# Redesigning a helical minibinder for purine nucleoside phosphorylase

The binder covers a mixed surface on bacterial purine nucleoside phosphorylase. A hydrophobic strand runs into a short, glycine-rich turn and a proline-containing loop. Beside these lie a lysine-bearing loop and a helix with both nonpolar and charged side chains.

Target sequence: MDKILVSACLMGAKVRYDGRDNLLEHPALQRWKAQGRLLMVCPESLGGLPTPRPPAETQSRFPILVTTREGDDVTPEFLAGAEATLKLAKQHSVCCALMKSRSPSCGNTQIYDGSFSGTLTEAPGVAADELIRNGIPVFNEHQLEELIRFVEAQTEAA

The 66-residue minibinder meets this surface with two helices.

Starting sequence: NNMSDEDLKLTIKIALTVIPQMIRSIKKIIKLIKKGLGSKKIRKALKDEIELLGFYMLMFYQTIEQ

Modelled complex:
Amino acid sequence: MDKILVSACLMGAKVRYDGRDNLLEHPALQRWKAQGRLLMVCPESLGGLPTPRPPAETQSRFPILVTTREGDDVTPEFLAGAEATLKLAKQHSVCCALMKSRSPSCGNTQIYDGSFSGTLTEAPGVAADELIRNGIPVFNEHQLEELIRFVEAQTEAA
Amino acid sequence: NNMSDEDLKLTIKIALTVIPQMIRSIKKIIKLIKKGLGSKKIRKALKDEIELLGFYMLMFYQTIEQ
Repeated sequence: MDKILVSACLMGAKVRYDGRDNLLEHPALQRWKAQGRLLMVCPESLGGLPTPRPPAETQSRFPILVTTREGDDVTPEFLAGAEATLKLAKQHSVCCALMKSRSPSCGNTQIYDGSFSGTLTEAPGVAADELIRNGIPVFNEHQLEELIRFVEAQTEAA
Repeated sequence: NNMSDEDLKLTIKIALTVIPQMIRSIKKIIKLIKKGLGSKKIRKALKDEIELLGFYMLMFYQTIEQ
């Protein structure tokens, strides 16, 4: 069975920058967890960032530049985390990902725009972008029905 | 079944990135125990830190699982 990559905070891991989780409770996630289908990752932790840590926002995508509010450059950690996330996804035969919306690593369609003002821009996070560019579709917690349909369609095609 | 040299190098790099975080979590656990387990607030903080350590261990395990 192909695995589903999931942002660890959505499964209750306290790996957010502030040390909290983003626990998402849903019967499909409980079922997939019981089946051993979930690969739980935190790209920022995989890239070497501690918990807790200062919040970061993407300043530029071309080239990638990610900084904290204070201007600390965390781009190397974000890029390393994205590379690690993709490596794990390939190693474990991941077919799709469920990633935290608006996260600078995990956001699939939107991220904060680097102003630390709550302003969104239409762009993927660093790790989500790496998965998408390598053919792994990324869903967020507001797209669970689409994710479920995708996973069920993969099972029927098998 | 055998990893390529490049895959092995990346796997090792990922695993070693997580070790400092496990060490930091263990040090915090020791500090919390020294503060006294009679406090409900300390016991909650300790539970939370043990869970975080468990997640770092899971990430490490996932990097070497084949």

All structures and binding effects described here are computed predictions, and none has been measured. Each step alters the baseline, the best design so far, and is compared with it.

## Step 1: F55V and Y56I

F55V and Y56I, neighbours in binder helix 2, are together predicted to be tolerated. F55 lies against target A8, A13, V15, M40, V41 and C42, whereas the smaller valine reaches only A13. Isoleucine gives up the light contact of Y56 with target S45 and T51. Binder M59 leaves target S45 and picks up V41 and C42, which may compensate for the missing ring. The baseline stays.

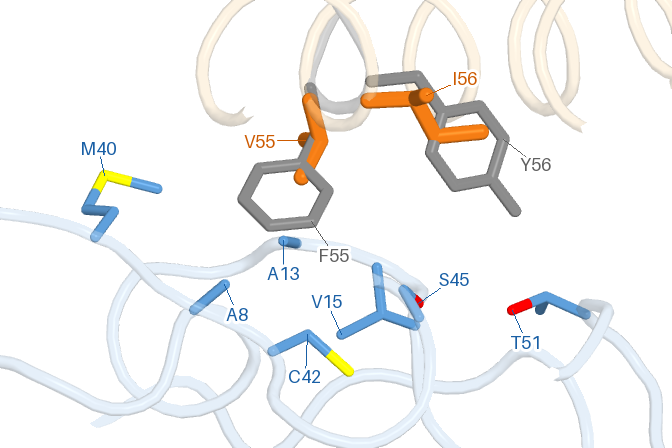
F55V and Y56I, with old side chains gray, new ones orange and target residues, including A13, M40 and T51, blue. Dashes in these pictures mark polar contacts in a single prediction; only those that persist from model to model count as bonds in the text.

## Step 2: K9E

K9E, in binder helix 1, has a neutral predicted effect. Neither side chain holds a steady contact with the target, which probably explains why reversing the charge matters so little. K9 is retained.

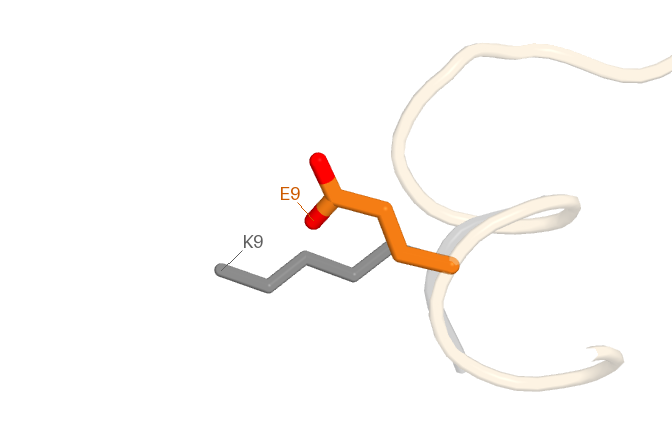
K9E, with no target residue close enough to draw.

## Step 3: T17G and L58M

For T17G with L58M, the predicted effect is negative. In helix 1, T17 rests against target G47, while glycine only grazes S45, L46 and G48. In helix 2, M58 meets target M40 as leucine does. Elsewhere, the salt bridge from binder E51 to target K14 disappears. Glycine may loosen the helix, but the two changes cannot be separated, and both are dropped.

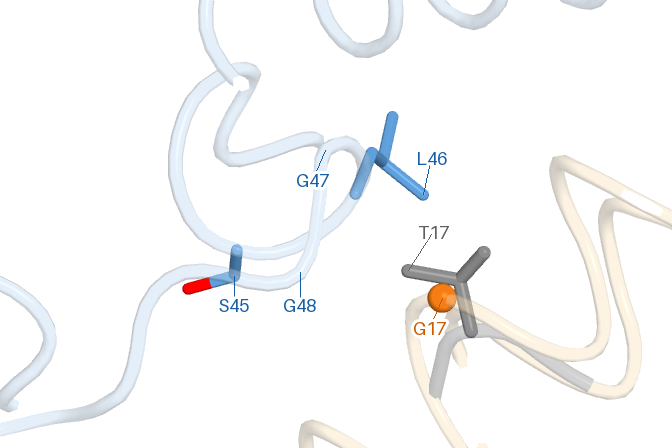
T17G beside target S45, L46, G47 and G48.

## Step 4: D48N

D48N, in binder helix 2, is predicted to be advantageous. Both aspartate and its uncharged counterpart lie against target K14. The new contacts arise on the other helix: binder I14 reaches target K87, binder R24 meets target P50, and binder Q21 hydrogen-bonds to the backbone of target L49. This suggests a subtle reseating of the binder. D48N enters the baseline.

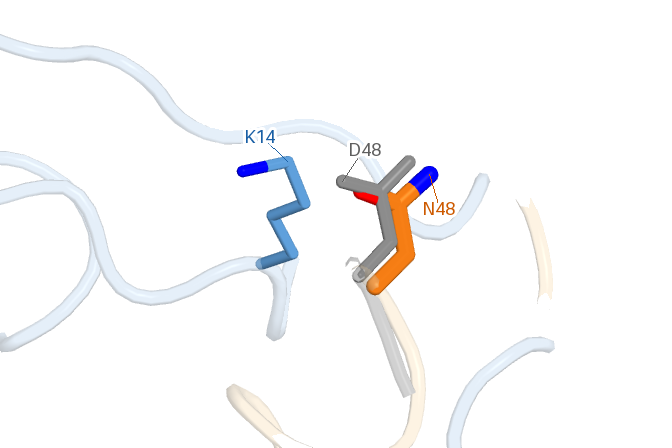
D48N beside target K14.

## Step 5: T17W

T17W is predicted to be severely damaging. Threonine fits against target G47, but with tryptophan the binder cannot be placed reliably, so no new contacts can be read. A plausible inference is that helix 1 passes too close to the target's turn to accommodate an indole ring. T17 stays.

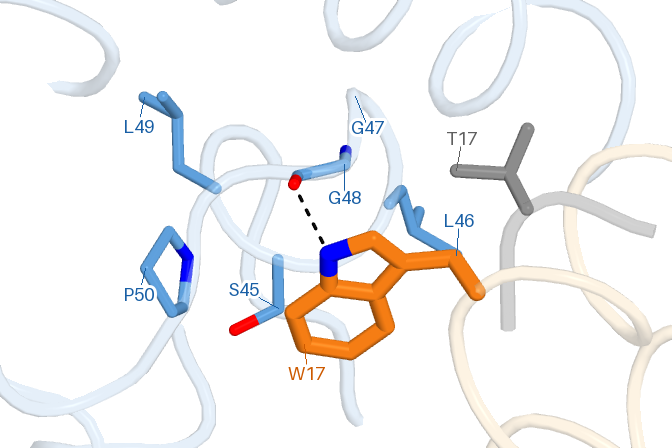
T17W with the target stretch from S45 to P50.

## Step 6: M22I

M22I leaves predicted binding about where it is. This helix 1 position makes no lasting target contact with either residue, and the exchange preserves its hydrophobic character. The baseline keeps methionine.

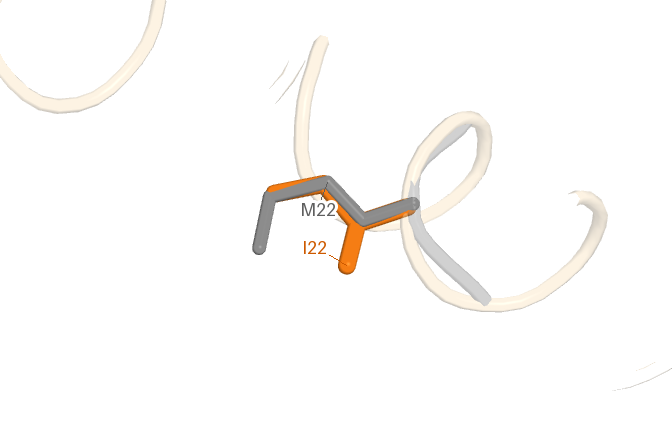
M22I, with no target residue within drawing range.

## Step 7: K27I and G54A

Together, K27I in helix 1 and G54A in helix 2 have a negative predicted effect. Neither position engages the target before or after. A backbone hydrogen bond between binder Q62 and target Q91 is lost, but the contacts do not reveal why. The pair is discarded.

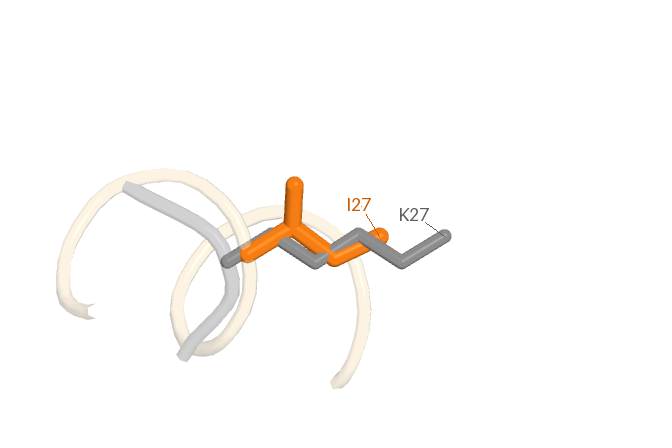
K27I, with no target residue near enough to show.

## Step 8: L52Y

The predicted effect of L52Y is strongly negative. L52, in binder helix 2, sits against target T51, and the tyrosine variant yields no trustworthy binding arrangement. The longer, rigid ring and its hydroxyl may fit poorly where a compact aliphatic group meets this loop. Leucine remains.

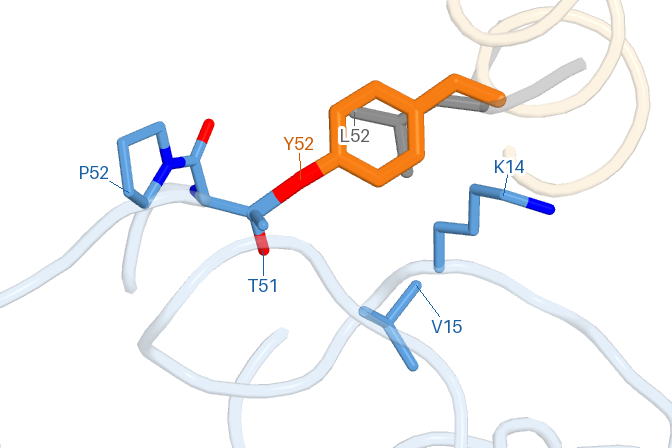
L52Y among target K14, V15, T51 and P52.

## Step 9: L8I and K44E

L8I in helix 1, combined with K44E in helix 2, is predicted to be damaging. Neither site contacts the target steadily in either form, yet helix 1 changes partners. Binder L10 trades target E83 for A84, binder I14 trades target K87 for L46, and binder T11 loses its hydrogen bond to K87. The effect appears indirect and cannot be assigned to one change. The baseline stands.

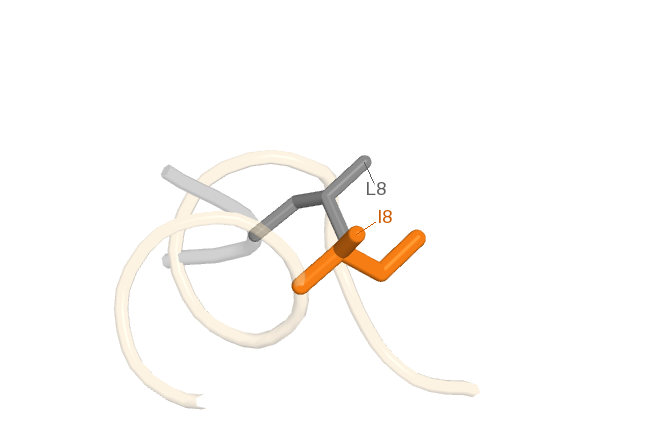
L8I, with no target residue close enough to appear.

## Step 10: Y56L

Y56L has a negative predicted effect. The tyrosine brushes target S45 and T51, whereas leucine makes no steady contact. Binder I14 loses target K87, binder Q21 loses its bond to target L49, and binder T17 swaps contact with target G47 for a hydrogen bond to the L46 backbone. Because Y56I is tolerated alongside F55V, loss of the ring is not a sufficient explanation. Y56 is kept.

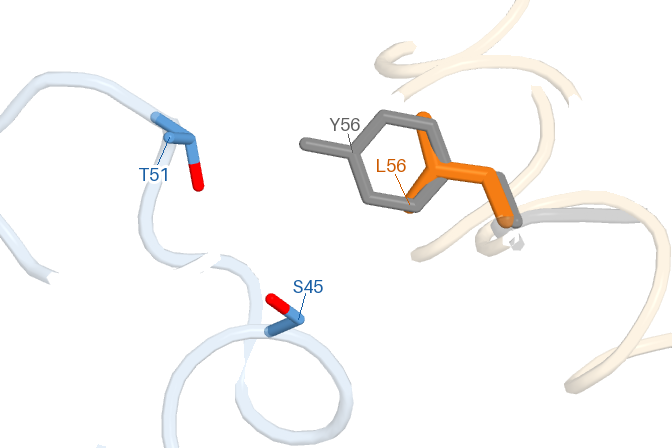
Y56L near target S45 and T51.

## Step 11: T17Y and T63F

T17Y with T63F is predicted to be highly damaging. Y17 spreads beyond target G47 to L46, G48 and A80. At the end of helix 2, F63 replaces a backbone hydrogen bond to target Q91 with nonpolar contacts to L46, A84 and L88. Meanwhile, binder T11 and I14 lose target K87, and binder L58 loses target M40. The rings may gain their contacts by displacing the surrounding interface. Neither is adopted.

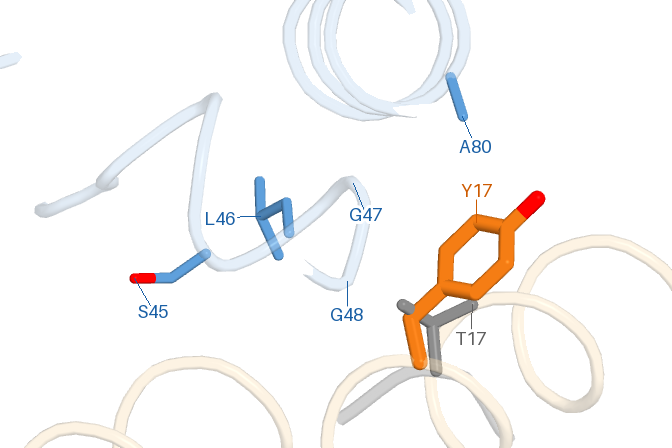
T17Y with target S45 to G48 and A80.

## Step 12: I14Y

For I14Y, in helix 1, the predicted effect is negative. Tyrosine preserves the isoleucine's contacts with target A84 and K87 and adds a hydrogen bond to E83. However, binder L10 loses E83, and binder Q21 exchanges a bond to the backbone of target S45 for one to G48. The larger residue apparently disturbs its neighbours more than it helps, so I14 stays.

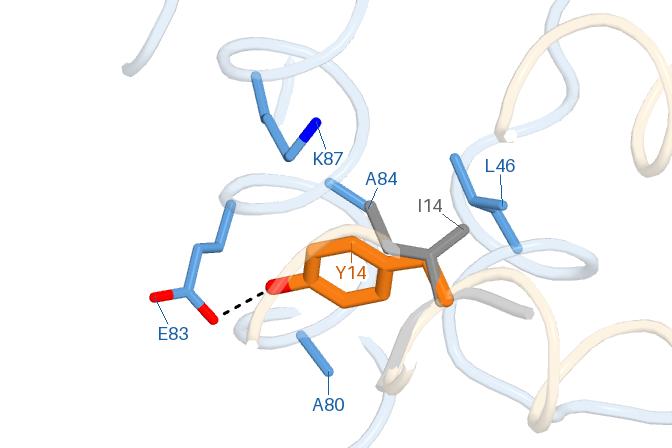
I14Y beside target L46, A80, E83, A84 and K87.

## Step 13: T17V and E65S

The combination of T17V and E65S is predicted to be damaging. Valine, similar in size to threonine but without a hydroxyl, contacts target L46 instead of G47. In the binder's tail, E65 lies against target H92 and makes a backbone hydrogen bond to Q91, while serine only skims H92. Binder L10 also loses target E83, and binder T11 and I14 lose target K87. Either change could be responsible, and neither is kept.

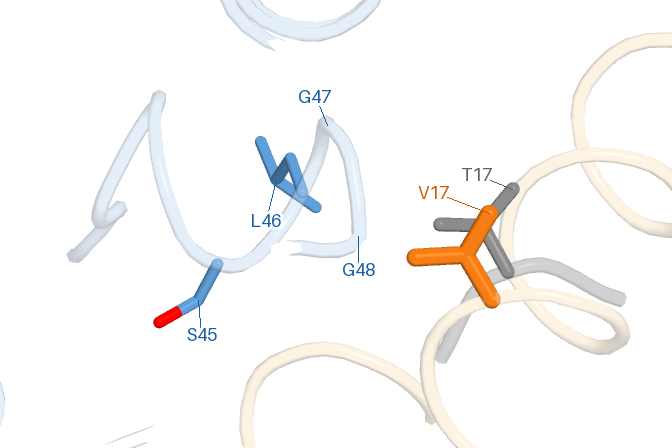
T17V beside target S45 to G48.

## Step 14: L8I and P20A

L8I and P20A, both in helix 1, have a strongly positive predicted effect. Neither position holds a target contact before or after. Binder K28 gains a hydrogen bond to the backbone of target T51, while binder T17 eases away from target G47.

Proline lacks the amide hydrogen needed for regular helical bonding, so alanine may give a better-formed helix. That remains an inference, since P20A is not tested alone and L8I otherwise appears only with K44E. Both changes join D48N in the baseline.

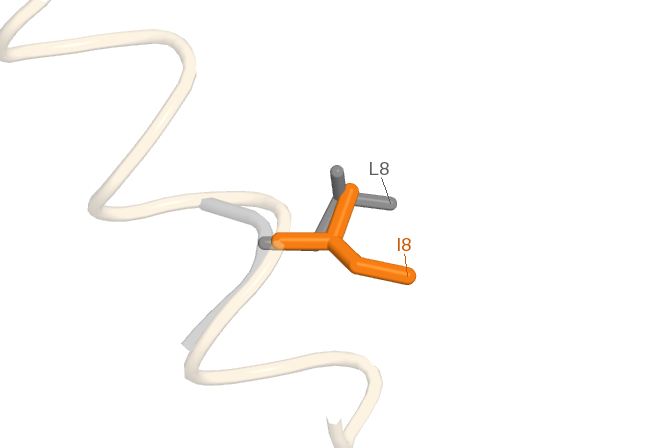
L8I, with no target residue in drawing range.

## Step 15: K13R and N48D

K13R with N48D is predicted to be tolerated, without a clear gain. In helix 1, arginine maintains the lysine's salt bridge to target E83. The restored aspartate stays against target K14 and adds a salt bridge to it. The earlier advantage of asparagine may therefore depend on the surrounding sequence, or K13R may offset its loss. The baseline retains K13 and N48.

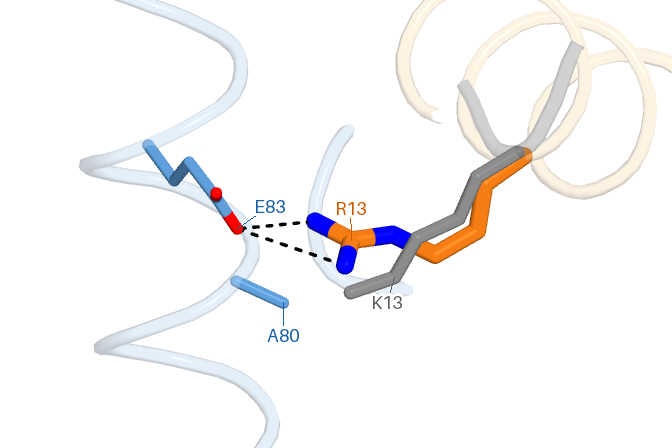
K13R near target A80 and E83.

## Step 16: T17Y and K28W

With T17Y and K28W, both in helix 1, the predicted effect is strongly negative. T17 now touches target S45 to G48 only lightly, whereas tyrosine presses against G47 and G48. Tryptophan forfeits the bond from K28 to target T51 and finds no steady replacement. Binder Q62 also loses its backbone bond to target Q91. Crowding at position 17 would agree with the earlier aromatic variants, although K28W may contribute. Both are dropped.

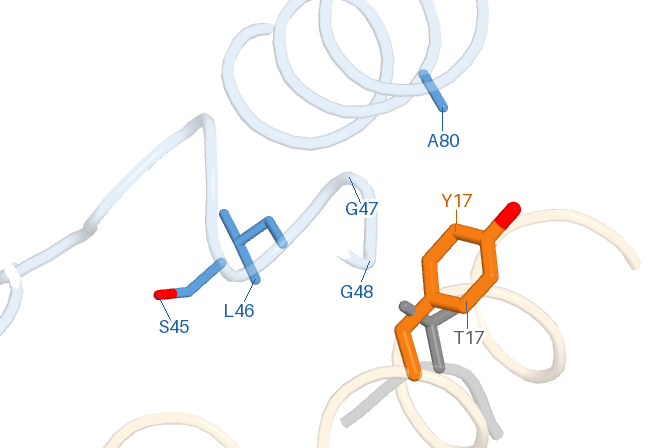
T17Y alongside target S45, L46, G47, G48 and A80.

## The resulting design: L8I, P20A and D48N

The best design comes from step 14. Its predicted binding is far better than that of the start, and its interface is modelled with confidence.

Final sequence: NNMSDEDIKLTIKIALTVIAQMIRSIKKIIKLIKKGLGSKKIRKALKNEIELLGFYMLMFYQTIEQ

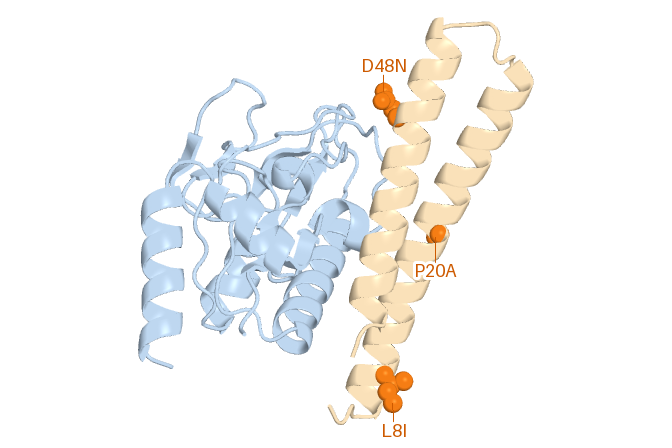
The final complex, with the target pale blue, the binder pale orange and the L8I, P20A and D48N side chains as orange spheres.

## What this target wants from a binder

The predictions favor a hydrophobic face on helix 2. Binder L52 meets target T51, binder F55 and L58 cover the patch around target M40, and binder M59 meets target L46. Position 52 favors leucine over tyrosine, while valine at 55 is tolerated together with Y56I. Polar residues border this face: binder N48 and E51 engage target K14, binder Q62 bonds to the backbone of target M40, and binder residues 62, 63 and 65 hold the helix end around target Q91 and H92.

On helix 1, the favored design sets aliphatic L10 and I14, hydrogen-bonding T11 and a positive charge at 13 against target E83, A84 and K87. Long hydrogen-bond donors at binder positions 21 and 28 reach the backbone of target S45, L49 and T51. Between these groups, threonine fares best among the residues tried at 17. The largest predicted gain comes from alanine at 20 together with isoleucine at 8, so positions without target contacts also deserve attention.

The predictions argue against aromatic bulk at binder positions 14, 17 and 52, and against changes that pull helix 1 away from target K87. They favor side chains that preserve the fit of the whole interface over larger ones that add local contacts at their neighbours' expense.